Designing an antibody against a Helicobacter DUF7768 protein

How can an antibody cover a surface where charged side chains, oily ones and exposed backbone lie side by side? Charges and backbone need polar partners to replace the water they lose, while oily patches need a close fit. This is the problem posed by our site on a DUF7768 domain-containing protein from Helicobacter. All structures here are modeled, and every effect on binding is a prediction drawn from them.

Target sequence: MEEPKLICYVASPVKNILELENYTPKAWQRVMDMAESGCREVKERGYIPLSPVLLFAKVYCEEKQREEALKDGLALLAKCHCFYEVKSAYKSEGVAKEREVAIDLGLALLN

Starting antibody Fv: VH: QVQLQQPGAELVKPGASVKLSCKASGYTFTSYFMHWVKQRPGRGLEWIGRIYPESGRTAYNEKFKSKATLQVDKPSSTAYMQLSSLTSEDSAVYYCARDGDRPGISFQYWGQGTTLTVSS VL: QAVVTQESALTTSPGETVTLTCRSSTGAITGNHRVNWVQEKPDHLFTGLIGGYSFRVPGVPARFSGSLIGDKAALTITGGQTEDEAIYFCALGYTRHWVFGGGTKLTVL

Predicted complex (target, then binder):
Amino acid sequence: MEEPKLICYVASPVKNILELENYTPKAWQRVMDMAESGCREVKERGYIPLSPVLLFAKVYCEEKQREEALKDGLALLAKCHCFYEVKSAYKSEGVAKEREVAIDLGLALLN
Amino acid sequence: QVQLQQPGAELVKPGASVKLSCKASGYTFTSYFMHWVKQRPGRGLEWIGRIYPESGRTAYNEKFKSKATLQVDKPSSTAYMQLSSLTSEDSAVYYCARDGDRPGISFQYWGQGTTLTVSS
Amino acid sequence: QAVVTQESALTTSPGETVTLTCRSSTGAITGNHRVNWVQEKPDHLFTGLIGGYSFRVPGVPARFSGSLIGDKAALTITGGQTEDEAIYFCALGYTRHWVFGGGTKLTVL
């Protein structure tokens, strides 16, 4: 194993999707599917995907612990080498913040 | 082919300001960090800072925060570094360097440098 | 304040293997430093060689390789050539800034 893979943070919307679909199981499935799709794309490009959405979904309560999850996600972002934003029509404040922090940290932005 | 074009030399007086340019071509200017690096003889290289042209967001070496200001002009694909309150310590060669095509590579392409001379 | 230290000068011969090293005053160099190696040839001609401590920039000859050895980063030139005579800098990435080493002048005789 001559060249270690770099870790890529996968940012995808959560709150915007859940609010539009009233926190239904189908809304959650769309959140998870979008995060998984981003991770598969990053993996196909040769990076180790790190999705806070996939990692935190069963550990953090979105209604009560969203700010804690965002803070901990940013701590993970600081350990990554690159940043990938899943393309979507949703306007996500969380993803926008993650992108700003990624730029401030000098992470490579995969597009 | 990626090119970073810098003027060869600048001569300025102590106390003045100067704006050094780096004209990029051969790639999507807004998609890669641009770094600035100082070289003095016998002193090696010093990282000054970086700018992400798409957003204009910057990060600076603490040593240079009050000395350097990084900017871009997107229409002309040109990065700028302004150096203020010049002294003889600012006489050096200054390079722009583009982030790499792949994550992990941060200094892939370099300009040829601008030699700044601060002299009365 | 991190100080990054490299050998001031090394001499090698065509066909020989030489290893340049890079050390941080703050402790062991790891993958989190995203080590880059840069080559300077005469008239301020800089090119990137290695990033992520071991990832070769596309187009760089295979004789250049990067690694971590003990607490240091290393650039190894396997079967060096006369055109490899240059100054080599390492750069270590920290959270929001970069620190360059002092550079190693490699002479190929």

The prefixes H: and L: mark the heavy and light chains, and target residues have no prefix. Numbering runs sequentially along each chain. The site includes a helical stretch (R99 to L105), the loop after it (G106 to L109), the strand residues L6 and C82, and the loop residues E3, Y47 and H81. Each variant is built on the running best and compared with it, beginning with the starting design.

What happens with S to T at position H:55 and P to L at position H:103? The predicted effect is strongly negative. H:S55 only grazes I103, but H:P103, in CDR-H3, nestles against Y47, C82 and A108. The variant has no reliable pose. Leucine may crowd that spot or loosen a loop that proline stiffens, though the swaps cannot be judged separately.

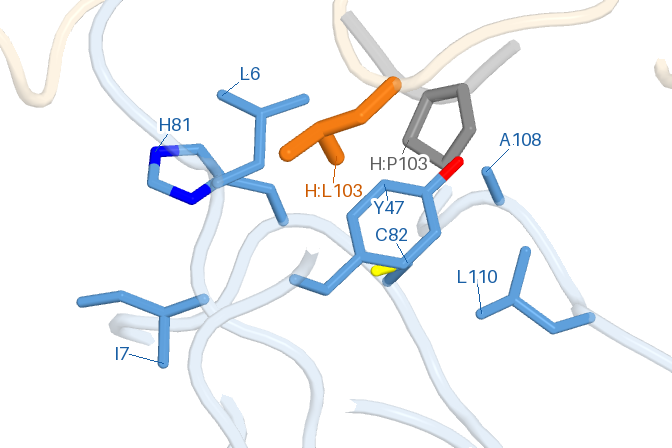
P to L at position H:103 near Y47, C82 and A108, laid onto the earlier pose, with the old side chain gray, the new one orange and target residues blue. Throughout, dashed lines are the polar contacts of just the one model drawn; the description keeps to bonds found in a majority of the models.

How about S to N at position L:54 with T to N at position L:95? This pair is predicted to be very harmful. L:S54 brushes E3 and P4, and L:T95 brushes L105. Such faint contacts do not explain why the variant finds no dependable placement.

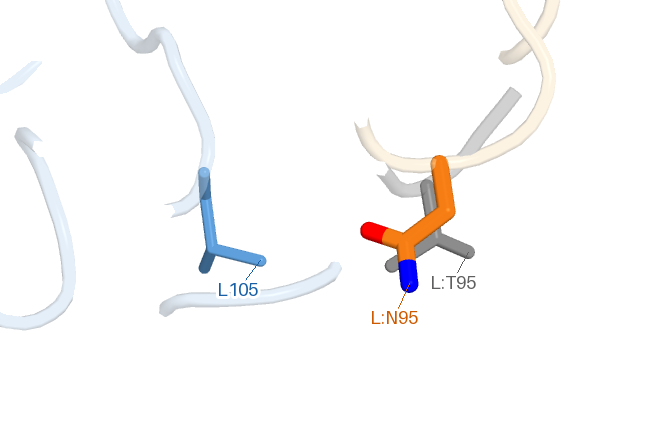
T to N at position L:95 near L105, laid onto the earlier pose.

What follows from R to T at position H:102 and Y to W at position L:53? The variant is a much poorer predicted binder. H:R102 has no steady partner here, while L:Y53, in CDR-L2, rests on P4. A larger ring might fit badly there, but the model is too uncertain to show new contacts.

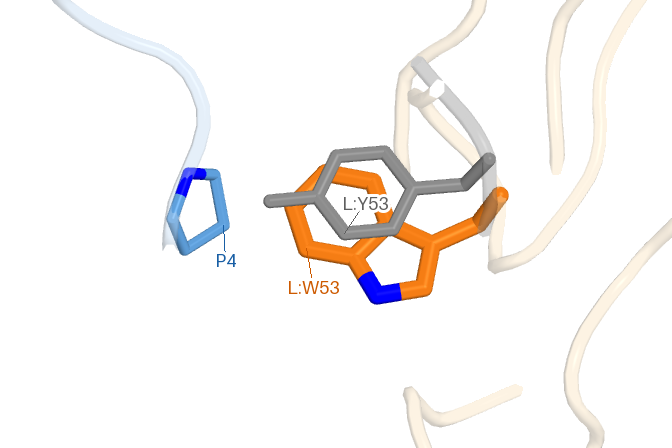
Y to W at position L:53, beside P4.

What do F to H at position H:33 and G to L at position H:104 do? They are predicted to be highly beneficial, and become part of the running best. In CDR-H1, H:H33 keeps phenylalanine's packing on I103 and G106 and adds a hydrogen bond to the L107 backbone. In CDR-H3, H:L104 lies against L6 and H81, where glycine scarcely reached L6. A polar ring by exposed backbone and an oily side chain on an uncovered patch could each contribute.

Elsewhere, H:R57 gains a salt bridge to E100. The H:R50 hydrogen bond to the L105 backbone is lost, as is the packing of L:Y53 on P4 and L:R96 on L105.

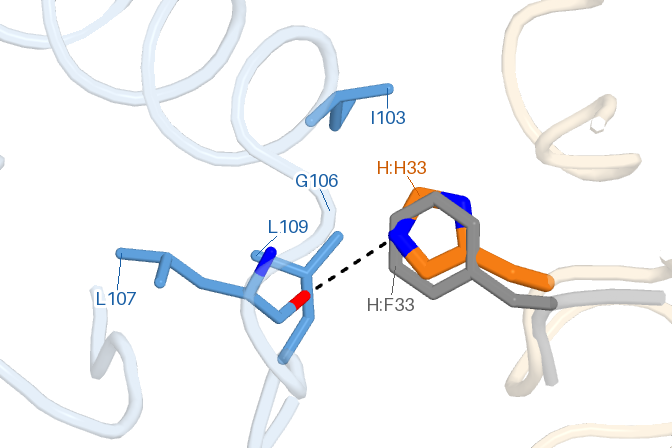
F to H at position H:33, beside I103, G106 and L107.

How do Y to T at position L:53 and F to I at position L:55 fare? They are predicted to be helpful, and both are carried forward. L:Y53 has no steady contact by now, and L:F55 leans on E3 and L6. Neither replacement touches the target consistently, so new contacts do not explain the gain. Smaller side chains may let neighboring loops settle.

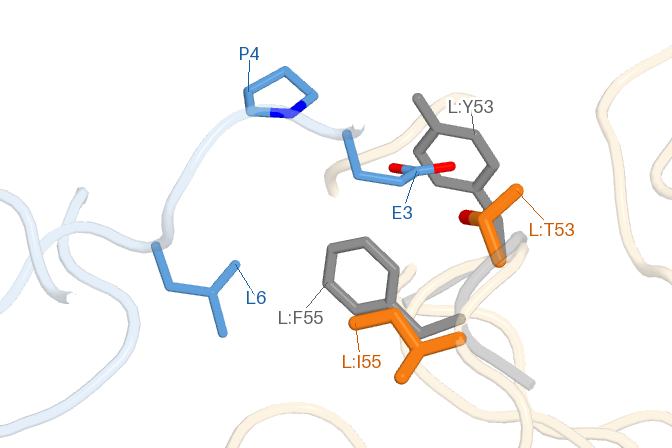
F to I at position L:55 and Y to T at position L:53, near E3, P4 and L6.

What comes of S to R at position H:31 and Y to W at position H:52? The pair is predicted to be severely deleterious. H:S31 skims L109, and H:Y52, in CDR-H2, sits against I103 and L109. Both swaps add bulk near L109, and crowding may be why no credible pose emerges.

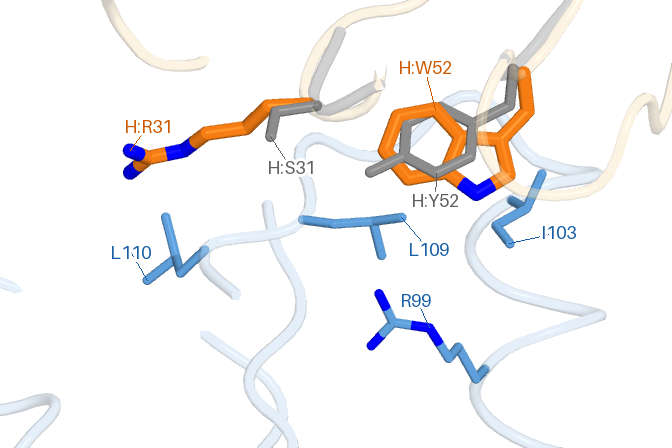
Y to W at position H:52 and S to R at position H:31 near I103 and L109, laid onto the earlier pose.

And Y to F at position H:52 with R to S at position H:57? The predicted effect is negative. Phenylalanine keeps the packing on I103 and L109. H:R57, however, lies along E100 and I103 and forms salt bridges with E100 and D104, whereas serine only grazes I103. Losing that charge pairing is the likelier cost. The backbone bond of H:H33 also moves from L107 to I103, and H:R50 comes off G106.

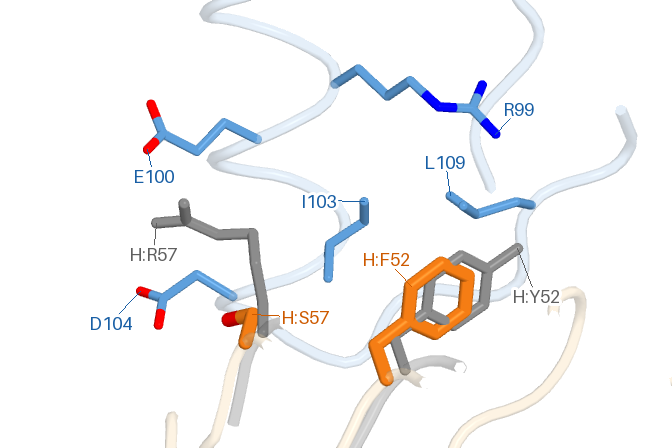
Y to F at position H:52 and R to S at position H:57, near E100, I103, D104 and L109.

What about E to T at position H:54 with P to L at position H:103? This is a far poorer predicted binder, with no trustworthy pose. H:E54 only brushes R99 and I103 in the running best, while H:P103 now contacts L6 as well as Y47, C82 and A108. Leucine has fared badly with different partner swaps, which casts suspicion on it.

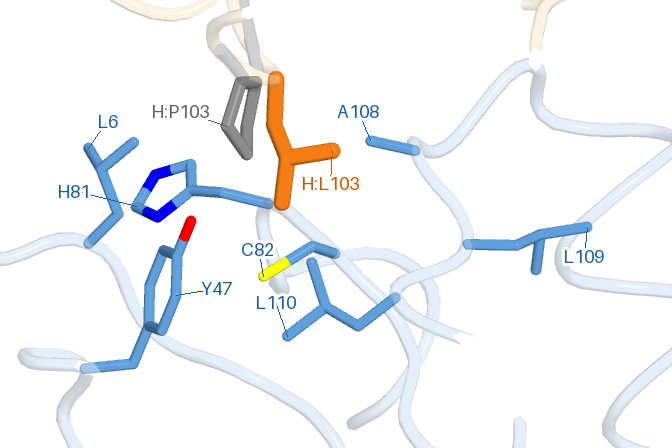
P to L at position H:103 near L6, Y47, C82 and A108, laid onto the earlier pose.

What results from P to I at position H:103 and T to Q at position L:95? They are predicted to be very harmful. L:T95 is marginal at L105, and the variant cannot be placed reliably. Isoleucine is hydrophobic but lacks proline's ring, so oiliness alone may not satisfy the hollow by Y47 and C82.

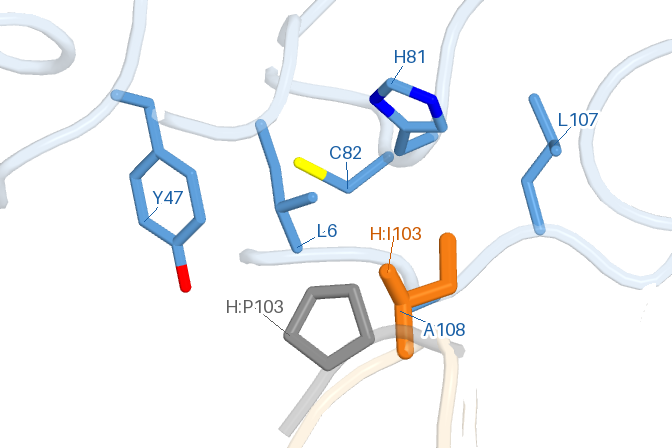
P to I at position H:103 near Y47, C82 and A108, laid onto the earlier pose.

How does the design respond to R to M at position H:50 and P to Y at position H:103? The predicted effect is sharply negative. H:R50 hydrogen-bonds to the D104 backbone and rests on G106, and methionine's side chain cannot donate that bond. Tyrosine also needs much more room than proline. Either could account for the lack of a settled pose.

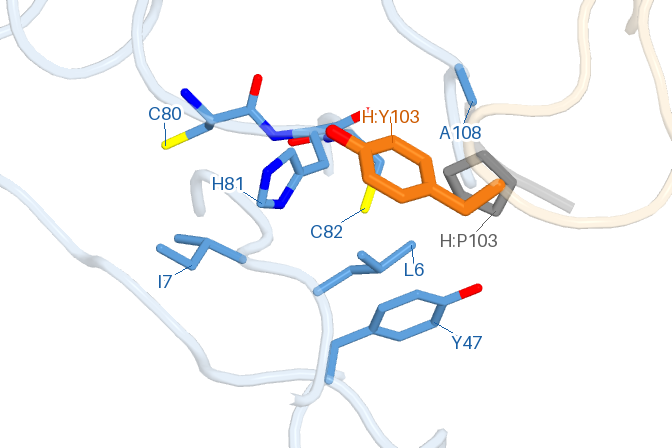
P to Y at position H:103 near L6, Y47 and C82, laid onto the earlier pose.

What do H to F at position H:33 and L to G at position H:104 bring? Restoring these starting residues is predicted to be highly deleterious. Phenylalanine still covers I103 and G106 but cannot bond to the L107 backbone. Glycine gives up H81 and hardly reaches L6, and H:R57 loses its salt bridge to E100. This supports histidine and leucine as a pair, without dividing the credit.

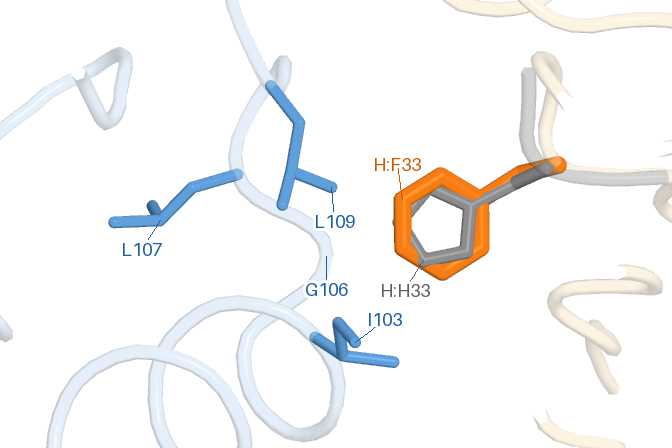
H to F at position H:33, beside I103, G106 and L107.

What is the effect of D to S at position H:99 and P to F at position H:103? The variant is a much poorer predicted binder, and its pose is unresolved. H:D99 only skirts G106. The likelier trouble is again the loss of proline against L6, Y47, C82 and A108.

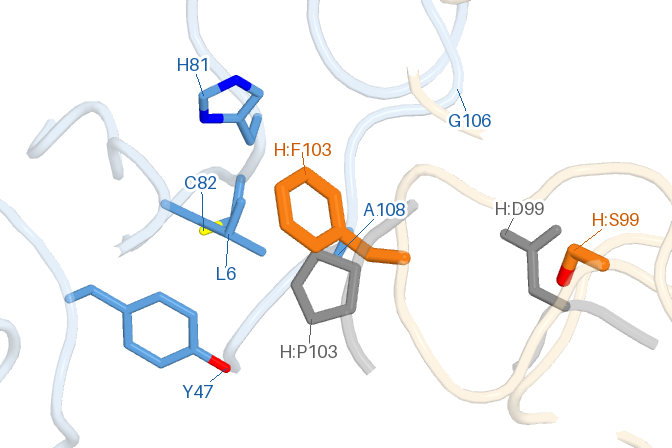
P to F at position H:103 and D to S at position H:99, near Y47, C82, G106 and A108.

How about E to D at position H:54 and P to T at position H:103? These are predicted to be very harmful, leaving no reliable pose. Aspartate keeps the charge near R99 but has less reach. Threonine is close to proline in size, so bulk alone is unlikely to explain the pattern at H:103. Proline's shape and backbone constraint may matter more.

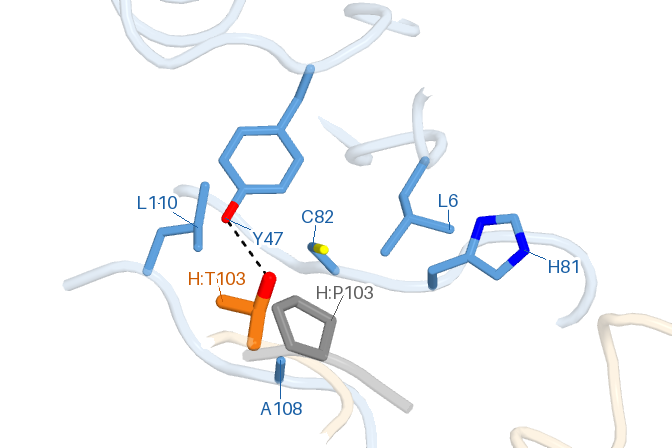
P to T at position H:103, near L6, Y47, C82 and A108.

What happens with L to P at position H:104 and T to V at position L:95? The predicted effect is strongly negative, and the model gives no dependable placement. Valine resembles the threonine that grazes L105. Proline seems the greater disturbance, since it removes leucine's reach toward L6 and H81 and may bend CDR-H3 differently.

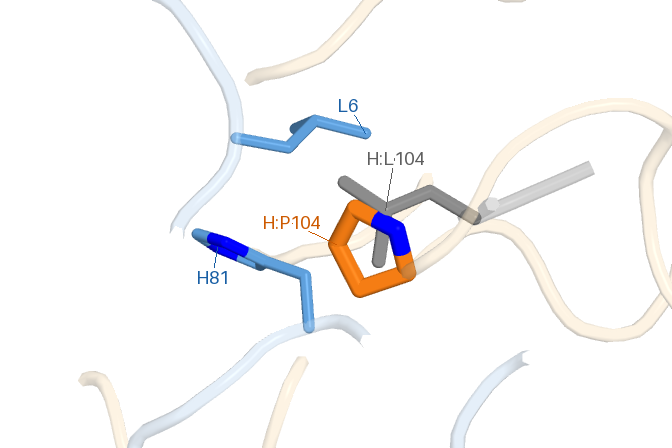
L to P at position H:104, beside L6 and H81.

What follows from D to S at position H:99 and N to D at position L:32? The pair is predicted to be beneficial and joins the running best. H:D99 only brushed G106, and neither H:S99 nor either residue at L:32, in CDR-L1, has a steady contact. Any gain is presumably indirect, although this design does show H:R102 pairing with E3 and L:I55 resting on L6. Since serine is accepted here, its earlier poor showing points toward the accompanying phenylalanine at H:103.

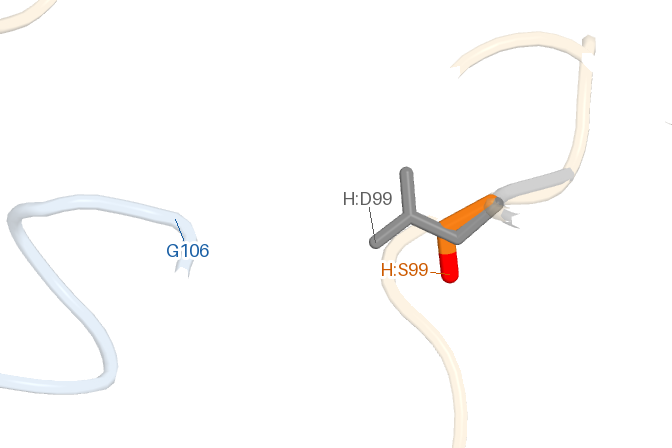
D to S at position H:99, near G106.

How do R to K at position H:102 and L to G at position H:104 fare? They are predicted to be harmful. Lysine keeps the charge but loses the salt bridge to E3, and glycine leaves L6 and H81. The light chain gains contacts, with L:D32 pairing with K79, L:R34 bonding to the C80 backbone and L:R96 touching L105. These apparently do not offset the losses in CDR-H3.

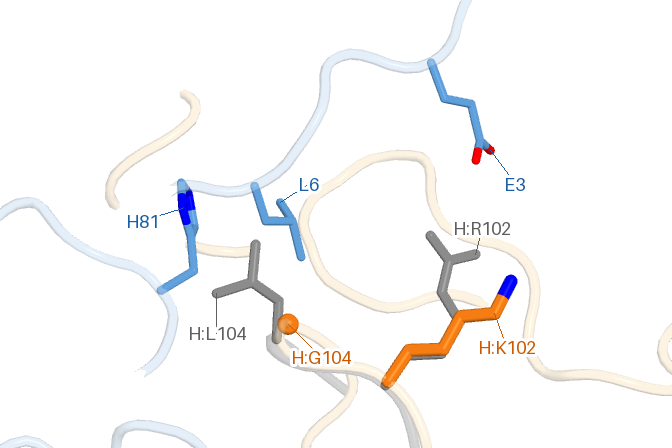
L to G at position H:104 and R to K at position H:102, near E3, L6 and H81.

What comes of R to Y at position H:50 and I to T at position L:55? The variant is a far poorer predicted binder. Tyrosine bonds to the backbone of I103 and D104 but lacks arginine's charge and its packing on G106. Threonine loses isoleucine's contact with L6. Meanwhile H:H33 switches from the L107 backbone to that of I103, L:D32 pairs with K79, and L:R34 bonds to the L105 backbone. The new polar contacts may reflect a shifted, less suitable fit.

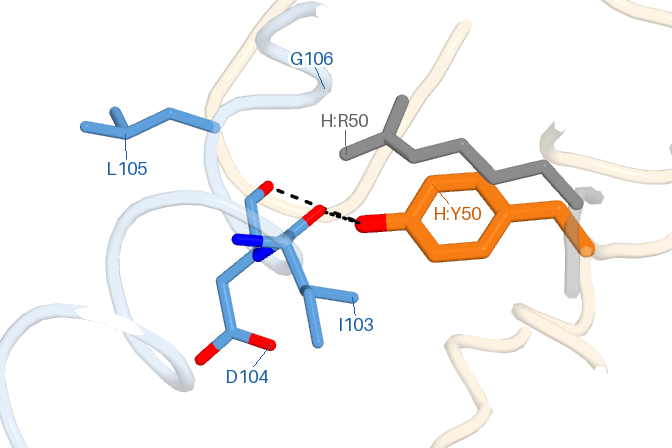
R to Y at position H:50, beside I103, D104 and G106.

What about R to K at position H:57 and T to I at position L:95? The predicted effect is negative. Isoleucine, like threonine, merely grazes L105. Lysine lies against E100, I103 and D104 but forms no salt bridge. Together with the serine variant, this suggests that arginine's broad, forked tip matters beyond its charge.

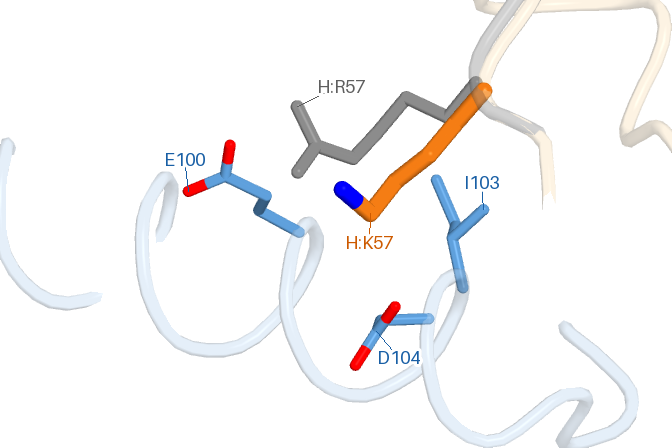
R to K at position H:57, beside E100, I103 and D104.

The best design overall carries H:H33, H:S99, H:L104, L:D32, L:T53 and L:I55. It is a much better predicted binder than the start, with a confidently modeled interface.

Final design: VH: QVQLQQPGAELVKPGASVKLSCKASGYTFTSYHMHWVKQRPGRGLEWIGRIYPESGRTAYNEKFKSKATLQVDKPSSTAYMQLSSLTSEDSAVYYCARSGDRPLISFQYWGQGTTLTVSS VL: QAVVTQESALTTSPGETVTLTCRSSTGAITGDHRVNWVQEKPDHLFTGLIGGTSIRVPGVPARFSGSLIGDKAALTITGGQTEDEAIYFCALGYTRHWVFGGGTKLTVL

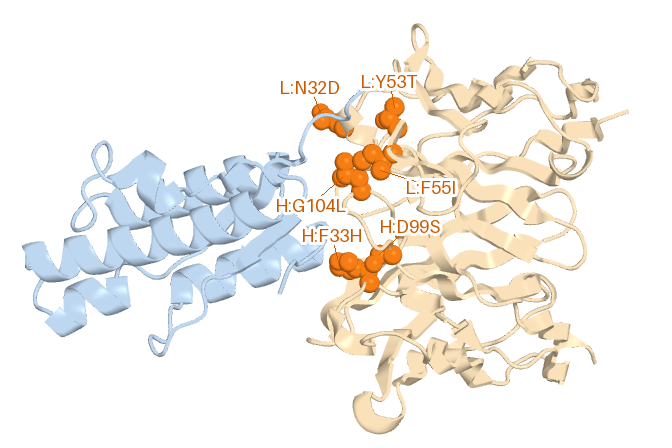
The final complex, with the target pale blue, the binder pale orange and side chains that differ from the start as orange spheres.

What does this target want? Swaps were always tested in pairs, so each preference is an inference, but the predictions favor an interface carried mainly by the heavy chain. Along the helix and the following loop, they favor histidine at H:33 for packing and the L107 backbone, arginine at H:50 for the D104 backbone, and arginine at H:57 for E100 and D104. An aromatic ring of tyrosine's size at H:52 covers I103 and L109, while H:E54 pairs with R99.

In CDR-H3, the predictions favor proline at H:103 against L6, Y47, C82 and A108, leucine at H:104 over L6 and H81, and arginine at H:102 toward E3. The light chain does well with smaller, nonaromatic residues at L:53 and L:55, the latter hydrophobic enough to rest on L6. The predictions argue against replacing H:P103, putting glycine or proline at H:104, adding bulk near L109, or treating lysine as a stand-in for these arginines.